# Reading an antibody interface, mutant by mutant

The surface this antibody covers is a patch of strands and loops where exposed hydrophobic side chains lie among glutamates and a few basic residues. It belongs to a cyclic nucleotide-binding domain-containing protein from Rhodobacterales.

Target sequence: MAREQEPITVQKGQWIELTNSDVSILTFQVLEGEVEILRSAVQPAGAEKRGWLYGAGEGERAVALDEIAATGGARVWALGMSFPDAIVLVDHA

Starting antibody Fv: VH: EVQLVESGGGLVQPGGSLRLSCAASGFSLSGGSVHWVRQAPGKGLEWVAVIYTNTGSAAYADSVKGRFTISADTSKNTAYLQMNSLRAEDTAVYYCARREFSDGLMKIYWGQGTLVTVSS VL: DIQMTQSPSSLSASVGDRVTITCRASQDILFFLAWYQQKPGKAPKLLIYSADTLQSGVPSRFSGSGSGTDFTLTISSLQPEDFATYYCQQEFGETYTFGQGTKVEIK

Co-folded model of the target and the binder:
């Protein structure tokens, strides 16, 4: 079941999936803290690739996944970059 | 004209106190973090403290814990370092640094530094 | 606190040399590692964050690598303006510890 305007807690140093199903677009907003946003089919690992940095109040409305990255599957992840935990509001189909 | 300007440094006796200020102009200190980093004469960089300005959450290096307090007043666009019970080994140039994510990128700003000398 | 150990403490090199500086963390810090350059009398300048991401405006001769506990800064062809002191900084937990620094001097 897709996430619908549910706040997600993202701990510093941990990748948390913002999606819970394959999507073509995503809406999210960082309510508190700092995150890195990455398109990836699976949980990201190592220093292989880096995503986009978002601070509190920033986000995307109905962004197509190819605007996040040209490739990388149909899932989107957030890495916590701050303490206390970041909070990301997400909505997708 | 984005800048950070430190002030409040000077000469103080051991056991004394100083309050450093880090005033931002051209951008807001809301969100993100502000750090204090010091450098003793002829020595390397030492991280001192961080504050996340929206939550007020802070952390300190062991060498200053219990003696220094970092704070921020976003209405004045200024961060502070209250330094109490100063010791000779606290003598250093103190830099403030502002770290934030904006427009998908890391942005970092440094002040010019302010000298604190702790000497009897 | 997480301890950061840089190697070497200093080195001498000529313009055009490839320079490698290493940094070891006392525990796994994933990729939460930054590299800074500092010249005398100046504030530090960020070169690399997240272990391998080049900061905007930093020349491409600088590169970073590593994850976990072992990290490397490489200058592929040393230029006159690169003679400076270099620091790594961990950004993992709640603290932000620097390494002791590596001074790069002209030979």
């Amino acid at each position: 079941m897709a996430r619908e305007q549910e706040p997600i807690t993202v701990q510093k140093g941990q990748w948390i999936e913002l999606t819970n199903s394959d999507v073509s677009i995503l809406t999210f907003q960082v309510l508190e803290g700092e995150v890195e946003i990455l398109r990836s089919a699976v949980q990201p690992a190592g220093a292989e690739k880096r995503g986009w940095l978002y601070g509190a109040g920033e986000g995307e409305r109905a962004v197509a996944l190819d605007e996040i990255a040209a490739t990388g599957g149909a899932r989107v992840w957030a890495l916590g970059m701050s303490f206390p935990d970041a909070i990301v509001l997400v909505d997708h189909a | 004209e984005v800048q950070l300007v430190e002030s409040g440094g000077g000469l103080v006796q051991p056991g004394g106190s100083l309050r450093l200020s880090c005033a931002a102009s051209g951008f807001s200190l809301s969100g993100g973090s502000v750090h204090w980093v010091r450098q003793a004469p002829g020595k390397g960089l030492e991280w001192v403290a961080v504050i996340y300005t929206n939550t007020g959450s802070a952390a300190y290096a062991d060498s200053v814990k219990g003696r220094f307090t970092i704070s921020a007043d976003t209405s004045k666009n200024t961060a502070y370092l209250q330094m109490n019970s100063l010791r000779a080994e606290d003598t250093a140039v103190y830099y403030c640094a502002r770290r934030e994510f904006s427009d998908g990128l890391m942005k970092i700003y440094w002040g010019q530094g302010t000298l604190v000398t702790v000497s009897s | 606190d997480i301890q950061m150990t840089q190697s070497p403490s200093s080195l001498s090199a000529s313009v055009g040399d490839r320079v490698t500086i290493t940094c070891r963390a006392s525990q796994d810090i994933l990729f939460f590692l930054a590299w800074y350059q500092q010249k005398p009398g100046k504030a530090p300048k960020l070169l690399i964050y997240s272990a391998d991401t080049l900061q905007s405006g930093v020349p491409s001769r600088f590169s970073g690598s590593g994850s976990g506990t072992d990290f490397t800064l490489t200058i592929s062809s040393l230029q006159p303006e690169d003679f400076a002191t270099y620091y790594c900084q961990q950004e993992f937990g709640e603290t932000y510890t620097f390494g002791q620094g590596t001074k790069v001097e002209i030979k």

Every structure and binding effect here is computed, not measured. Numbering runs sequentially along each chain. Each mutant is built on, and compared with, the incumbent, the best design so far.

## Light-chain p.Tyr49Phe/p.Tyr96Ser

Q: If light-chain p.Tyr49Phe/p.Tyr96Ser were adopted, would it be worth keeping?

A: Yes, predicted binding improves, and this becomes the incumbent. Framework position 49 rests against target Leu53 with either ring, while CDR-L3 position 96 loses its hydrogen bond to target Lys12. Elsewhere, heavy-chain Tyr52 and Phe101 gain hydrogen bonds to the target. The local contacts do not explain the gain, and neither mutation can be credited alone.

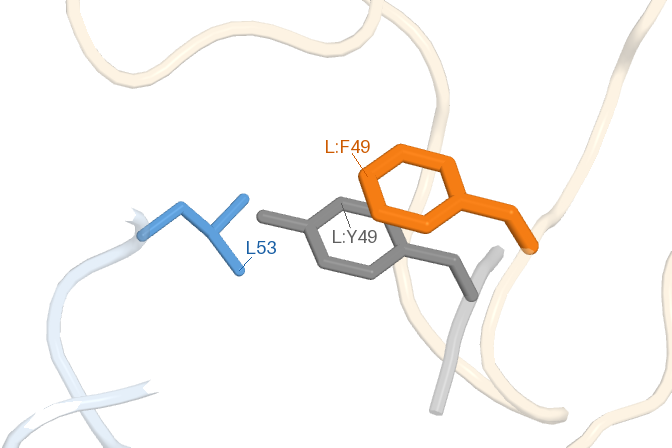
Light-chain p.Tyr49Phe beside target Leu53, with the old side chain gray, the new one orange and the target blue. Each close-up shows one of several predicted models, with close polar atoms joined by dashes; the discussion ignores those that don't recur across predictions.

## Heavy-chain p.Phe101Trp

Q: Is heavy-chain p.Phe101Trp an upgrade?

A: No, a predicted downgrade. This CDR-H3 phenylalanine lies against target Glu34, Leu53 and Met81. Tryptophan keeps Leu53 and hydrogen-bonds to target Glu58, but leaves Glu34 and Met81. The larger ring apparently fits the original spot less well.

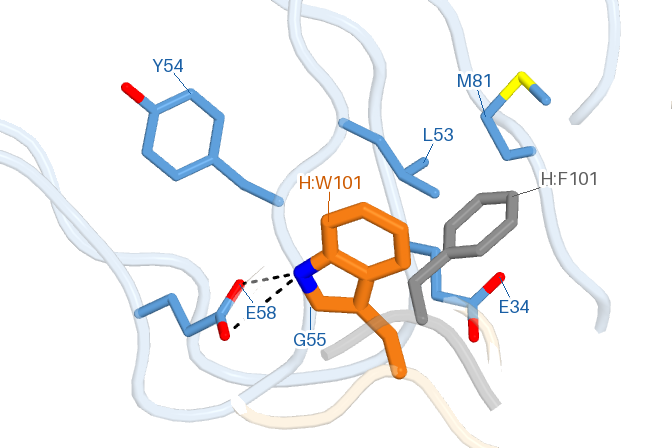
Heavy-chain p.Phe101Trp among target Glu34, Leu53, Glu58 and Met81.

## Light-chain p.Phe32Thr/p.Glu94Trp

Q: Is light-chain p.Phe32Thr/p.Glu94Trp predicted to improve on the incumbent?

A: No, a large step backward. In the incumbent, light-chain Phe32 touches target Lys12, Gly13 and Met81, and light-chain Glu94 touches target Phe83. The mutant cannot be placed reliably, so its contacts are unknown. Either lost packing or added bulk could be responsible.

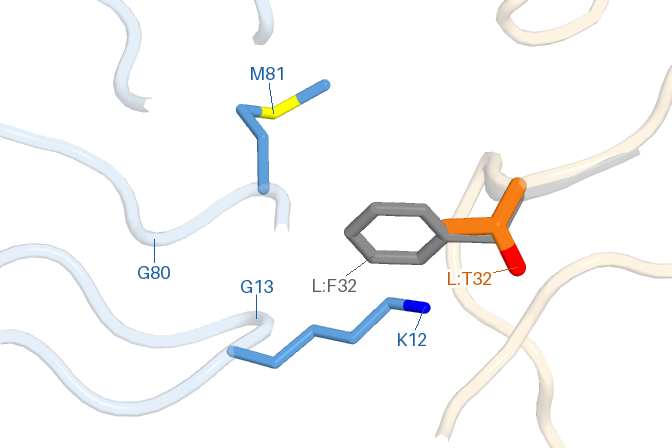
Light-chain p.Phe32Thr, laid onto the incumbent's pose, near target Lys12, Gly13 and Met81.

## Light-chain p.Phe31His/p.Ser96Tyr

Q: Our budget covers only mutants that improve binding. Does light-chain p.Phe31His/p.Ser96Tyr qualify?

A: It qualifies; predicted binding goes up, and both mutations carry forward. In CDR-L1, phenylalanine contacts target Ala47, Lys49, Leu79 and Met81. Histidine keeps Ala47, meets target Arg50 and hydrogen-bonds to target Glu36, which a phenyl ring cannot do. Restored light-chain Tyr96 regains its bond to target Lys12, so both may contribute.

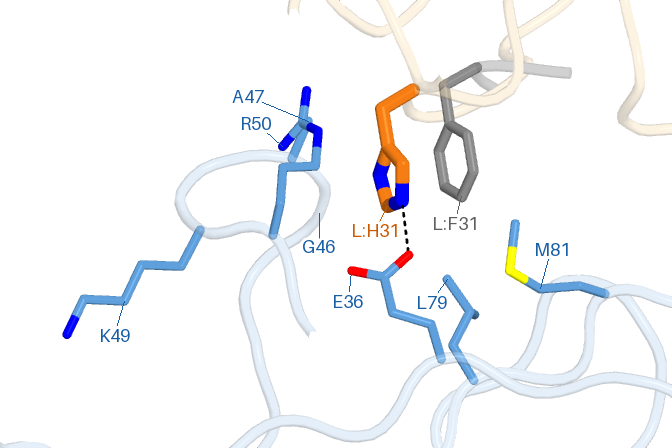
Light-chain p.Phe31His with target Glu36, Ala47, Arg50 and Leu79.

## Heavy-chain p.Asp103Tyr

Q: Would heavy-chain p.Asp103Tyr be worth keeping?

A: Not especially; predicted binding barely changes, and the incumbent stays. Tyrosine replaces a negative charge near target Glu58 with a ring that leans on it. Both CDR-H3 residues bond to Glu58 through their backbone, which may be why the side chain matters little.

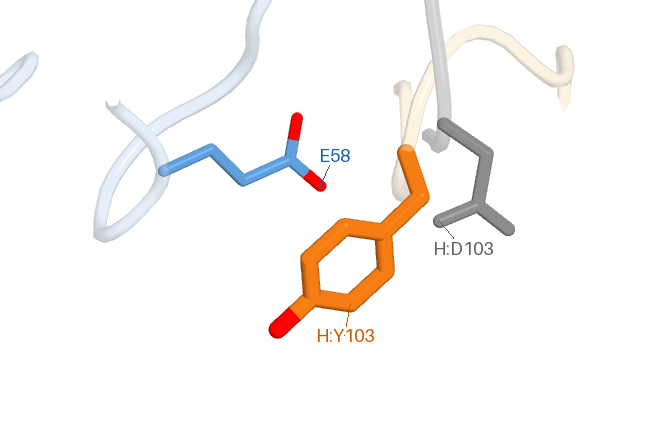
Heavy-chain p.Asp103Tyr beside target Glu58.

## Light-chain p.Leu30Asp

Q: Is light-chain p.Leu30Asp an upgrade?

A: No, it is modelled as a downgrade. This CDR-L1 leucine sits against target Leu79, whereas aspartate only grazes target Gly46 and Ala47. A short, charged side chain probably cannot replace the hydrophobic contact.

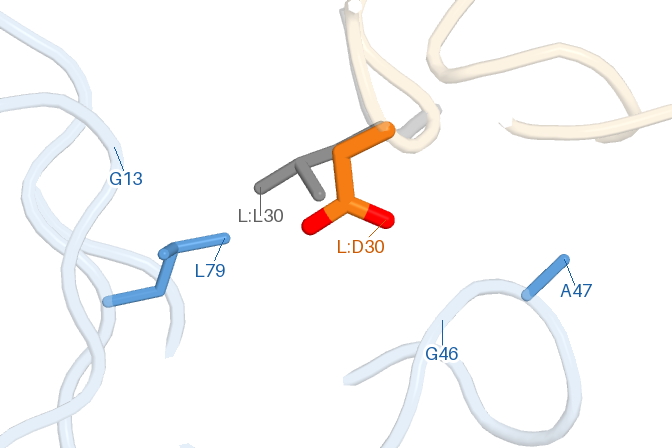
Light-chain p.Leu30Asp near target Gly46, Ala47 and Leu79.

## Light-chain p.Phe49Tyr

Q: Should we expect light-chain p.Phe49Tyr to improve on the incumbent?

A: Yes, a predicted improvement, and the new incumbent. Either framework ring contacts target Leu53, and the restored hydroxyl shows no new bond. Elsewhere, heavy-chain Asn54 gains packing with target Glu32, and light-chain Asp52 with target Arg50, so the benefit may be indirect.

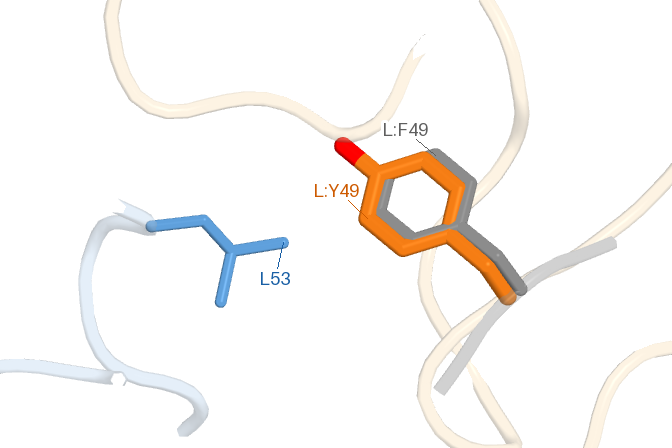
Light-chain p.Phe49Tyr beside target Leu53.

## Light-chain p.His31Ile

Q: If we can afford only improvements, does light-chain p.His31Ile qualify?

A: It doesn't; predicted binding falls sharply. Isoleucine touches target Ala47 but gives up histidine's hydrogen bond to target Glu36 and its contact with Arg50. This charged corner seems to need a polar partner.

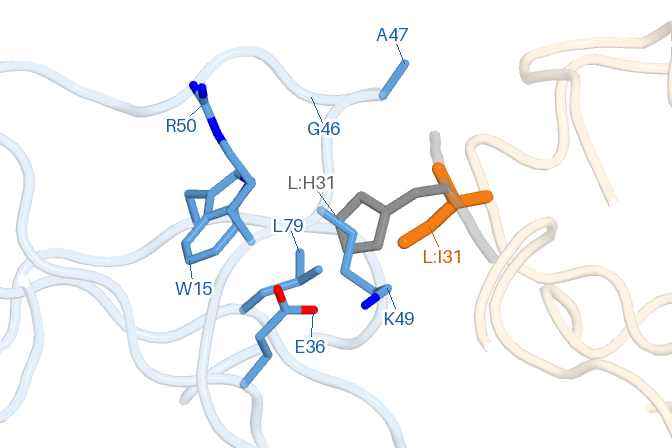
Light-chain p.His31Ile with target Glu36, Ala47 and Arg50.

## Heavy-chain p.Phe101His

Q: If we adopted heavy-chain p.Phe101His, would it be worth keeping?

A: No, computed binding declines. Histidine hydrogen-bonds to target Glu58 and the Gly55 backbone but loses Glu34 and Met81. Heavy-chain Gly104 also loses its backbone bond to target Leu53. As with tryptophan, new polar contacts apparently fail to repay lost packing.

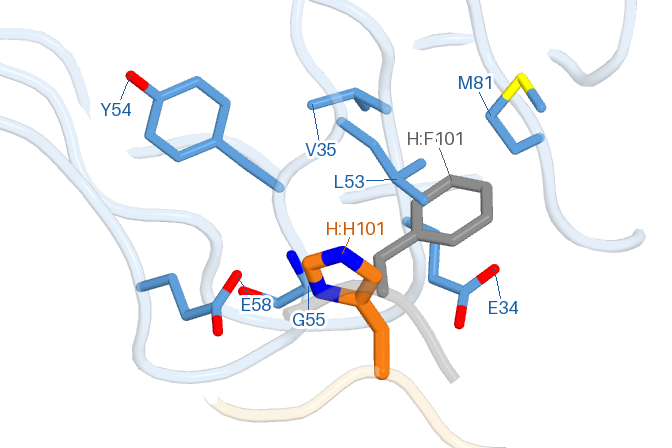
Heavy-chain p.Phe101His among target Glu34, Gly55, Glu58 and Met81.

## Heavy-chain p.Arg99Tyr/light-chain p.His31Leu

Q: Is heavy-chain p.Arg99Tyr/light-chain p.His31Leu an upgrade?

A: No, a large predicted downgrade. The CDR-H3 arginine forms a salt bridge with target Glu34, which tyrosine hardly reaches. Leucine keeps histidine's contact with target Arg50 but cannot bond to Glu36. Both glutamates lose partners, and the costs cannot be separated.

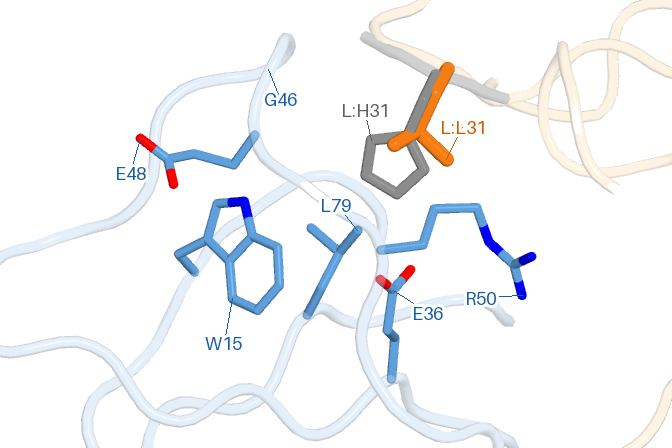
Light-chain p.His31Leu with target Glu36 and Arg50.

## Heavy-chain p.Ser57Arg/light-chain p.Phe32His

Q: Is heavy-chain p.Ser57Arg/light-chain p.Phe32His predicted to beat the incumbent?

A: No, a step backward. In CDR-H2, arginine meets target Pro84 where serine meets Phe83, and heavy-chain Val50 loses Phe83 too. In CDR-L1, histidine keeps target Leu79 and Met81 but drops Lys12. Thinner packing at either site could account for the decline.

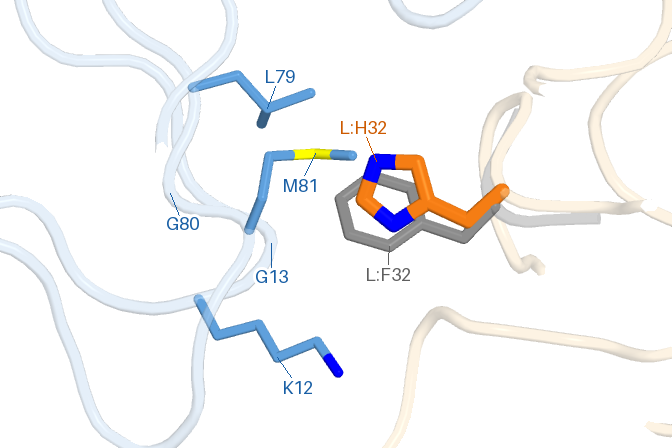
Light-chain p.Phe32His near target Lys12, Leu79 and Met81.

## Light-chain p.Leu30Ile

Q: On a budget reserved for better binders, does light-chain p.Leu30Ile qualify?

A: It doesn't; predicted binding is flat. Leucine touches target Gly13 in the present incumbent, and isoleucine does the same. Similar size and hydrophobicity probably make them interchangeable here.

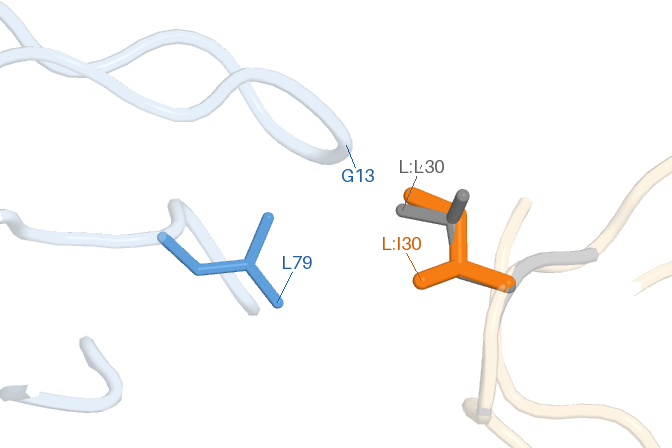
Light-chain p.Leu30Ile near target Gly13 and Leu79.

## Heavy-chain p.Phe101Tyr/light-chain p.His31Phe

Q: Would heavy-chain p.Phe101Tyr/light-chain p.His31Phe be worth adopting?

A: No, modelled binding declines steeply. Tyrosine bonds to the backbone of target Leu53 but loses Met81. The light-chain phenylalanine trades target Glu36 and Arg50 for Ala47, Leu79 and Met81. The antibody also shifts on the target, making the loss hard to assign to either mutation.

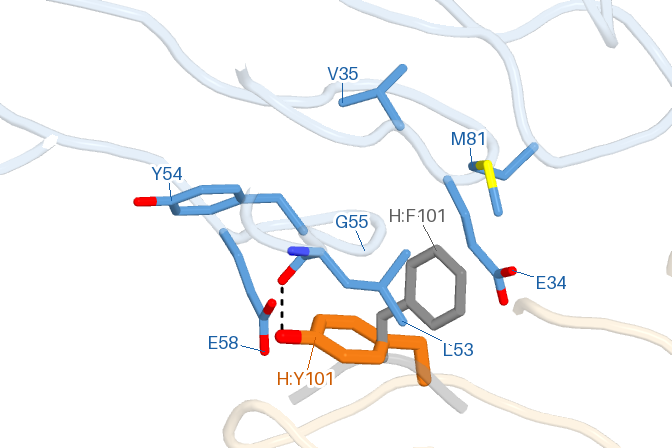
Heavy-chain p.Phe101Tyr among target Glu34, Leu53, Tyr54 and Met81.

## Light-chain p.Phe32Tyr

Q: Is light-chain p.Phe32Tyr an upgrade?

A: No, a computed downgrade. Tyrosine retains target Lys12, Leu79 and Met81 and adds hydrogen bonds to the backbones of target Gly13 and Gly80. These contacts do not explain the decline; perhaps stripping water from the hydroxyl costs more than the bonds return.

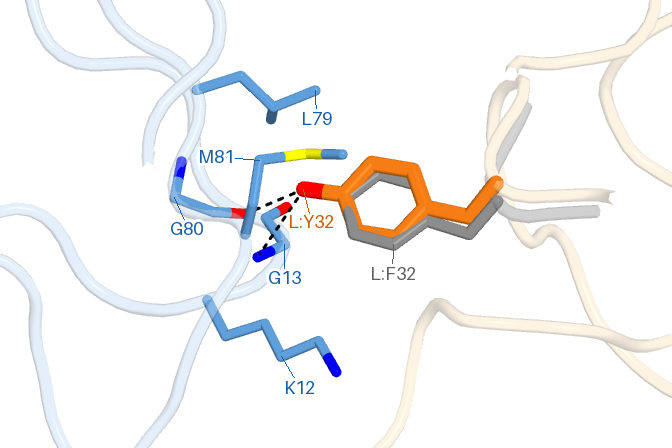
Light-chain p.Phe32Tyr with target Lys12, Gly13, Gly80 and Met81.

## Heavy-chain p.Leu105Glu/light-chain p.His31Gly

Q: Do the predictions put heavy-chain p.Leu105Glu/light-chain p.His31Gly ahead of the incumbent?

A: No, a long step backward. CDR-H3 position 105 only brushes target Leu53 with either side chain. Glycine removes the bond to target Glu36 and most contact with Arg50. That seems the likelier cause, though the added charge may contribute.

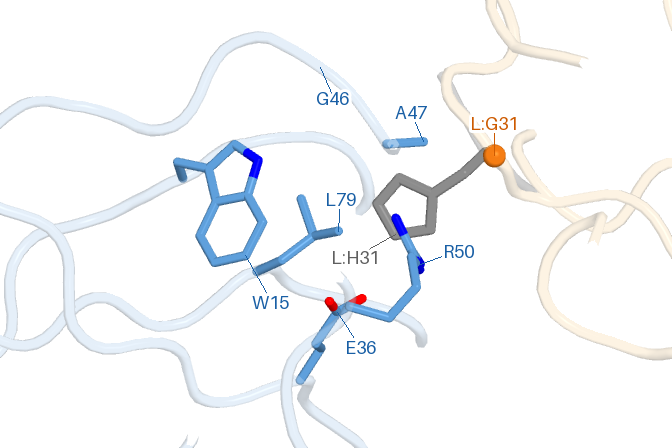
Light-chain p.His31Gly near target Glu36, Ala47 and Arg50.

## Heavy-chain p.Gly32Asp/p.Asn54Lys

Q: We can pay only for gains in binding. Does heavy-chain p.Gly32Asp/p.Asn54Lys qualify?

A: It doesn't; predicted binding drops a long way. In CDR-H1, aspartate puts a negative charge near target Glu34, which glycine merely skims. In CDR-H2, lysine loses asparagine's hydrogen bond to target Glu32 and forms no salt bridge in its place. Repulsion and the lost bond may both count.

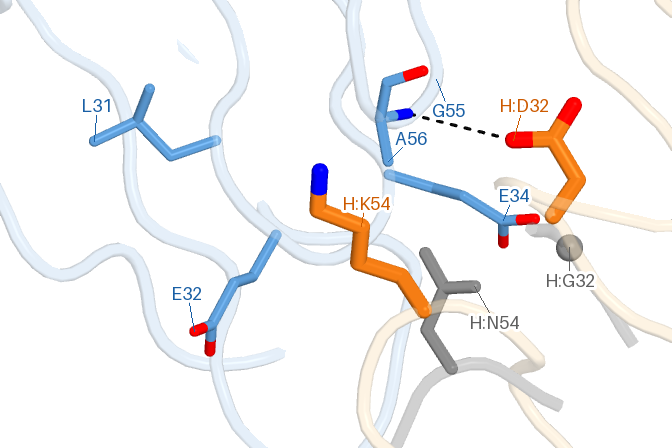
Heavy-chain p.Gly32Asp/p.Asn54Lys with target Leu31, Glu32 and Glu34.

## Heavy-chain p.Phe101Arg/p.Leu105Lys

Q: If heavy-chain p.Phe101Arg/p.Leu105Lys were adopted, should it stay?

A: No, predicted binding declines greatly. Arginine forms a salt bridge with target Glu58 but loses Met81, and lysine gives up leucine's faint contact with target Leu53. Complementary charge apparently does not offset what this pair disturbs.

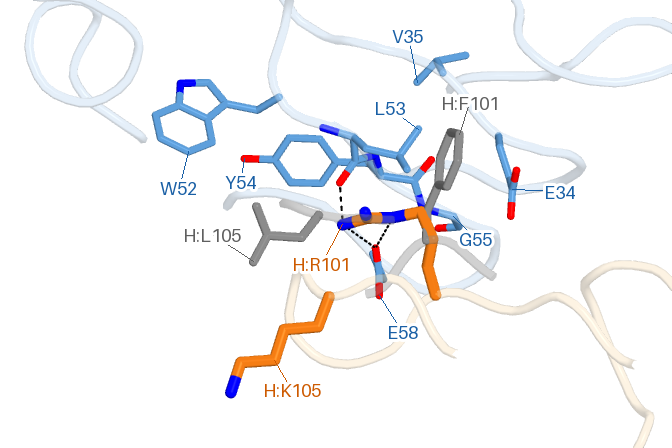
Heavy-chain p.Phe101Arg/p.Leu105Lys among target Glu34, Leu53, Tyr54 and Glu58.

## Heavy-chain p.Gly104Asn/light-chain p.Ser50Ile

Q: Is heavy-chain p.Gly104Asn/light-chain p.Ser50Ile an upgrade?

A: No, more of a predicted sidegrade, so the incumbent stays. In CDR-H3, asparagine replaces glycine's bond to the target Leu53 backbone with its own and touches target Trp52. In CDR-L2, isoleucine meets target Arg50 more fully than serine does. Packing lost elsewhere, at target Phe83 and Glu32, may cancel these gains.

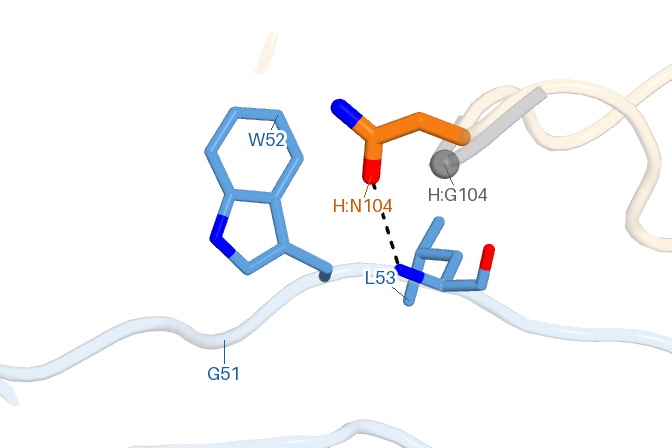
Heavy-chain p.Gly104Asn beside target Gly51, Trp52 and Leu53.

## What this target wants

The best design overall is the incumbent established by light-chain p.Phe49Tyr: VH: EVQLVESGGGLVQPGGSLRLSCAASGFSLSGGSVHWVRQAPGKGLEWVAVIYTNTGSAAYADSVKGRFTISADTSKNTAYLQMNSLRAEDTAVYYCARREFSDGLMKIYWGQGTLVTVSS VL: DIQMTQSPSSLSASVGDRVTITCRASQDILHFLAWYQQKPGKAPKLLIYSADTLQSGVPSRFSGSGSGTDFTLTISSLQPEDFATYYCQQEFGETYTFGQGTKVEIK

With light-chain Tyr49 and Tyr96 both restored, it differs from the start only by light-chain p.Phe31His. That comparison isolates the mutation, and predicted binding is far better with it.

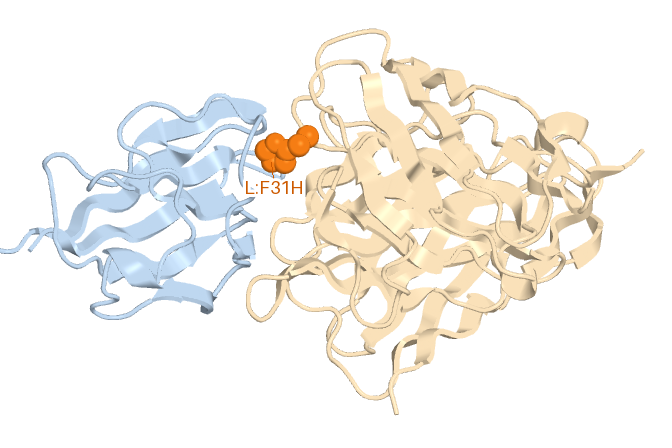
The whole final complex, target pale blue and binder pale orange, with light-chain p.Phe31His as orange spheres.

The predictions favor well-placed polar partners for the target's glutamates. The clearest is light-chain His31 at target Glu36: every mutant that replaces it fares far worse. Heavy-chain Arg99 at target Glu34 and heavy-chain Asn54 at target Glu32 fit the same pattern, though their evidence comes from paired mutations.

They also favor plain phenylalanine at heavy-chain 101 and light-chain 32, both against target Met81. Every replacement at heavy-chain 101 loses that contact, and even an added hydroxyl is unfavorable at light-chain 32. Around this core, the modelled CDR-H2 covers target Phe83, CDR-L3 hydrogen-bonds to target Lys12, and light-chain Tyr49 rests on target Leu53. Light-chain 30 accepts leucine or isoleucine, and heavy-chain 103 accepts aspartate or tyrosine.

The predictions argue against aspartate at light-chain 30, probably against negative charge near target Glu34, and against exchanging either core phenylalanine for a side chain merely because it offers extra hydrogen bonds.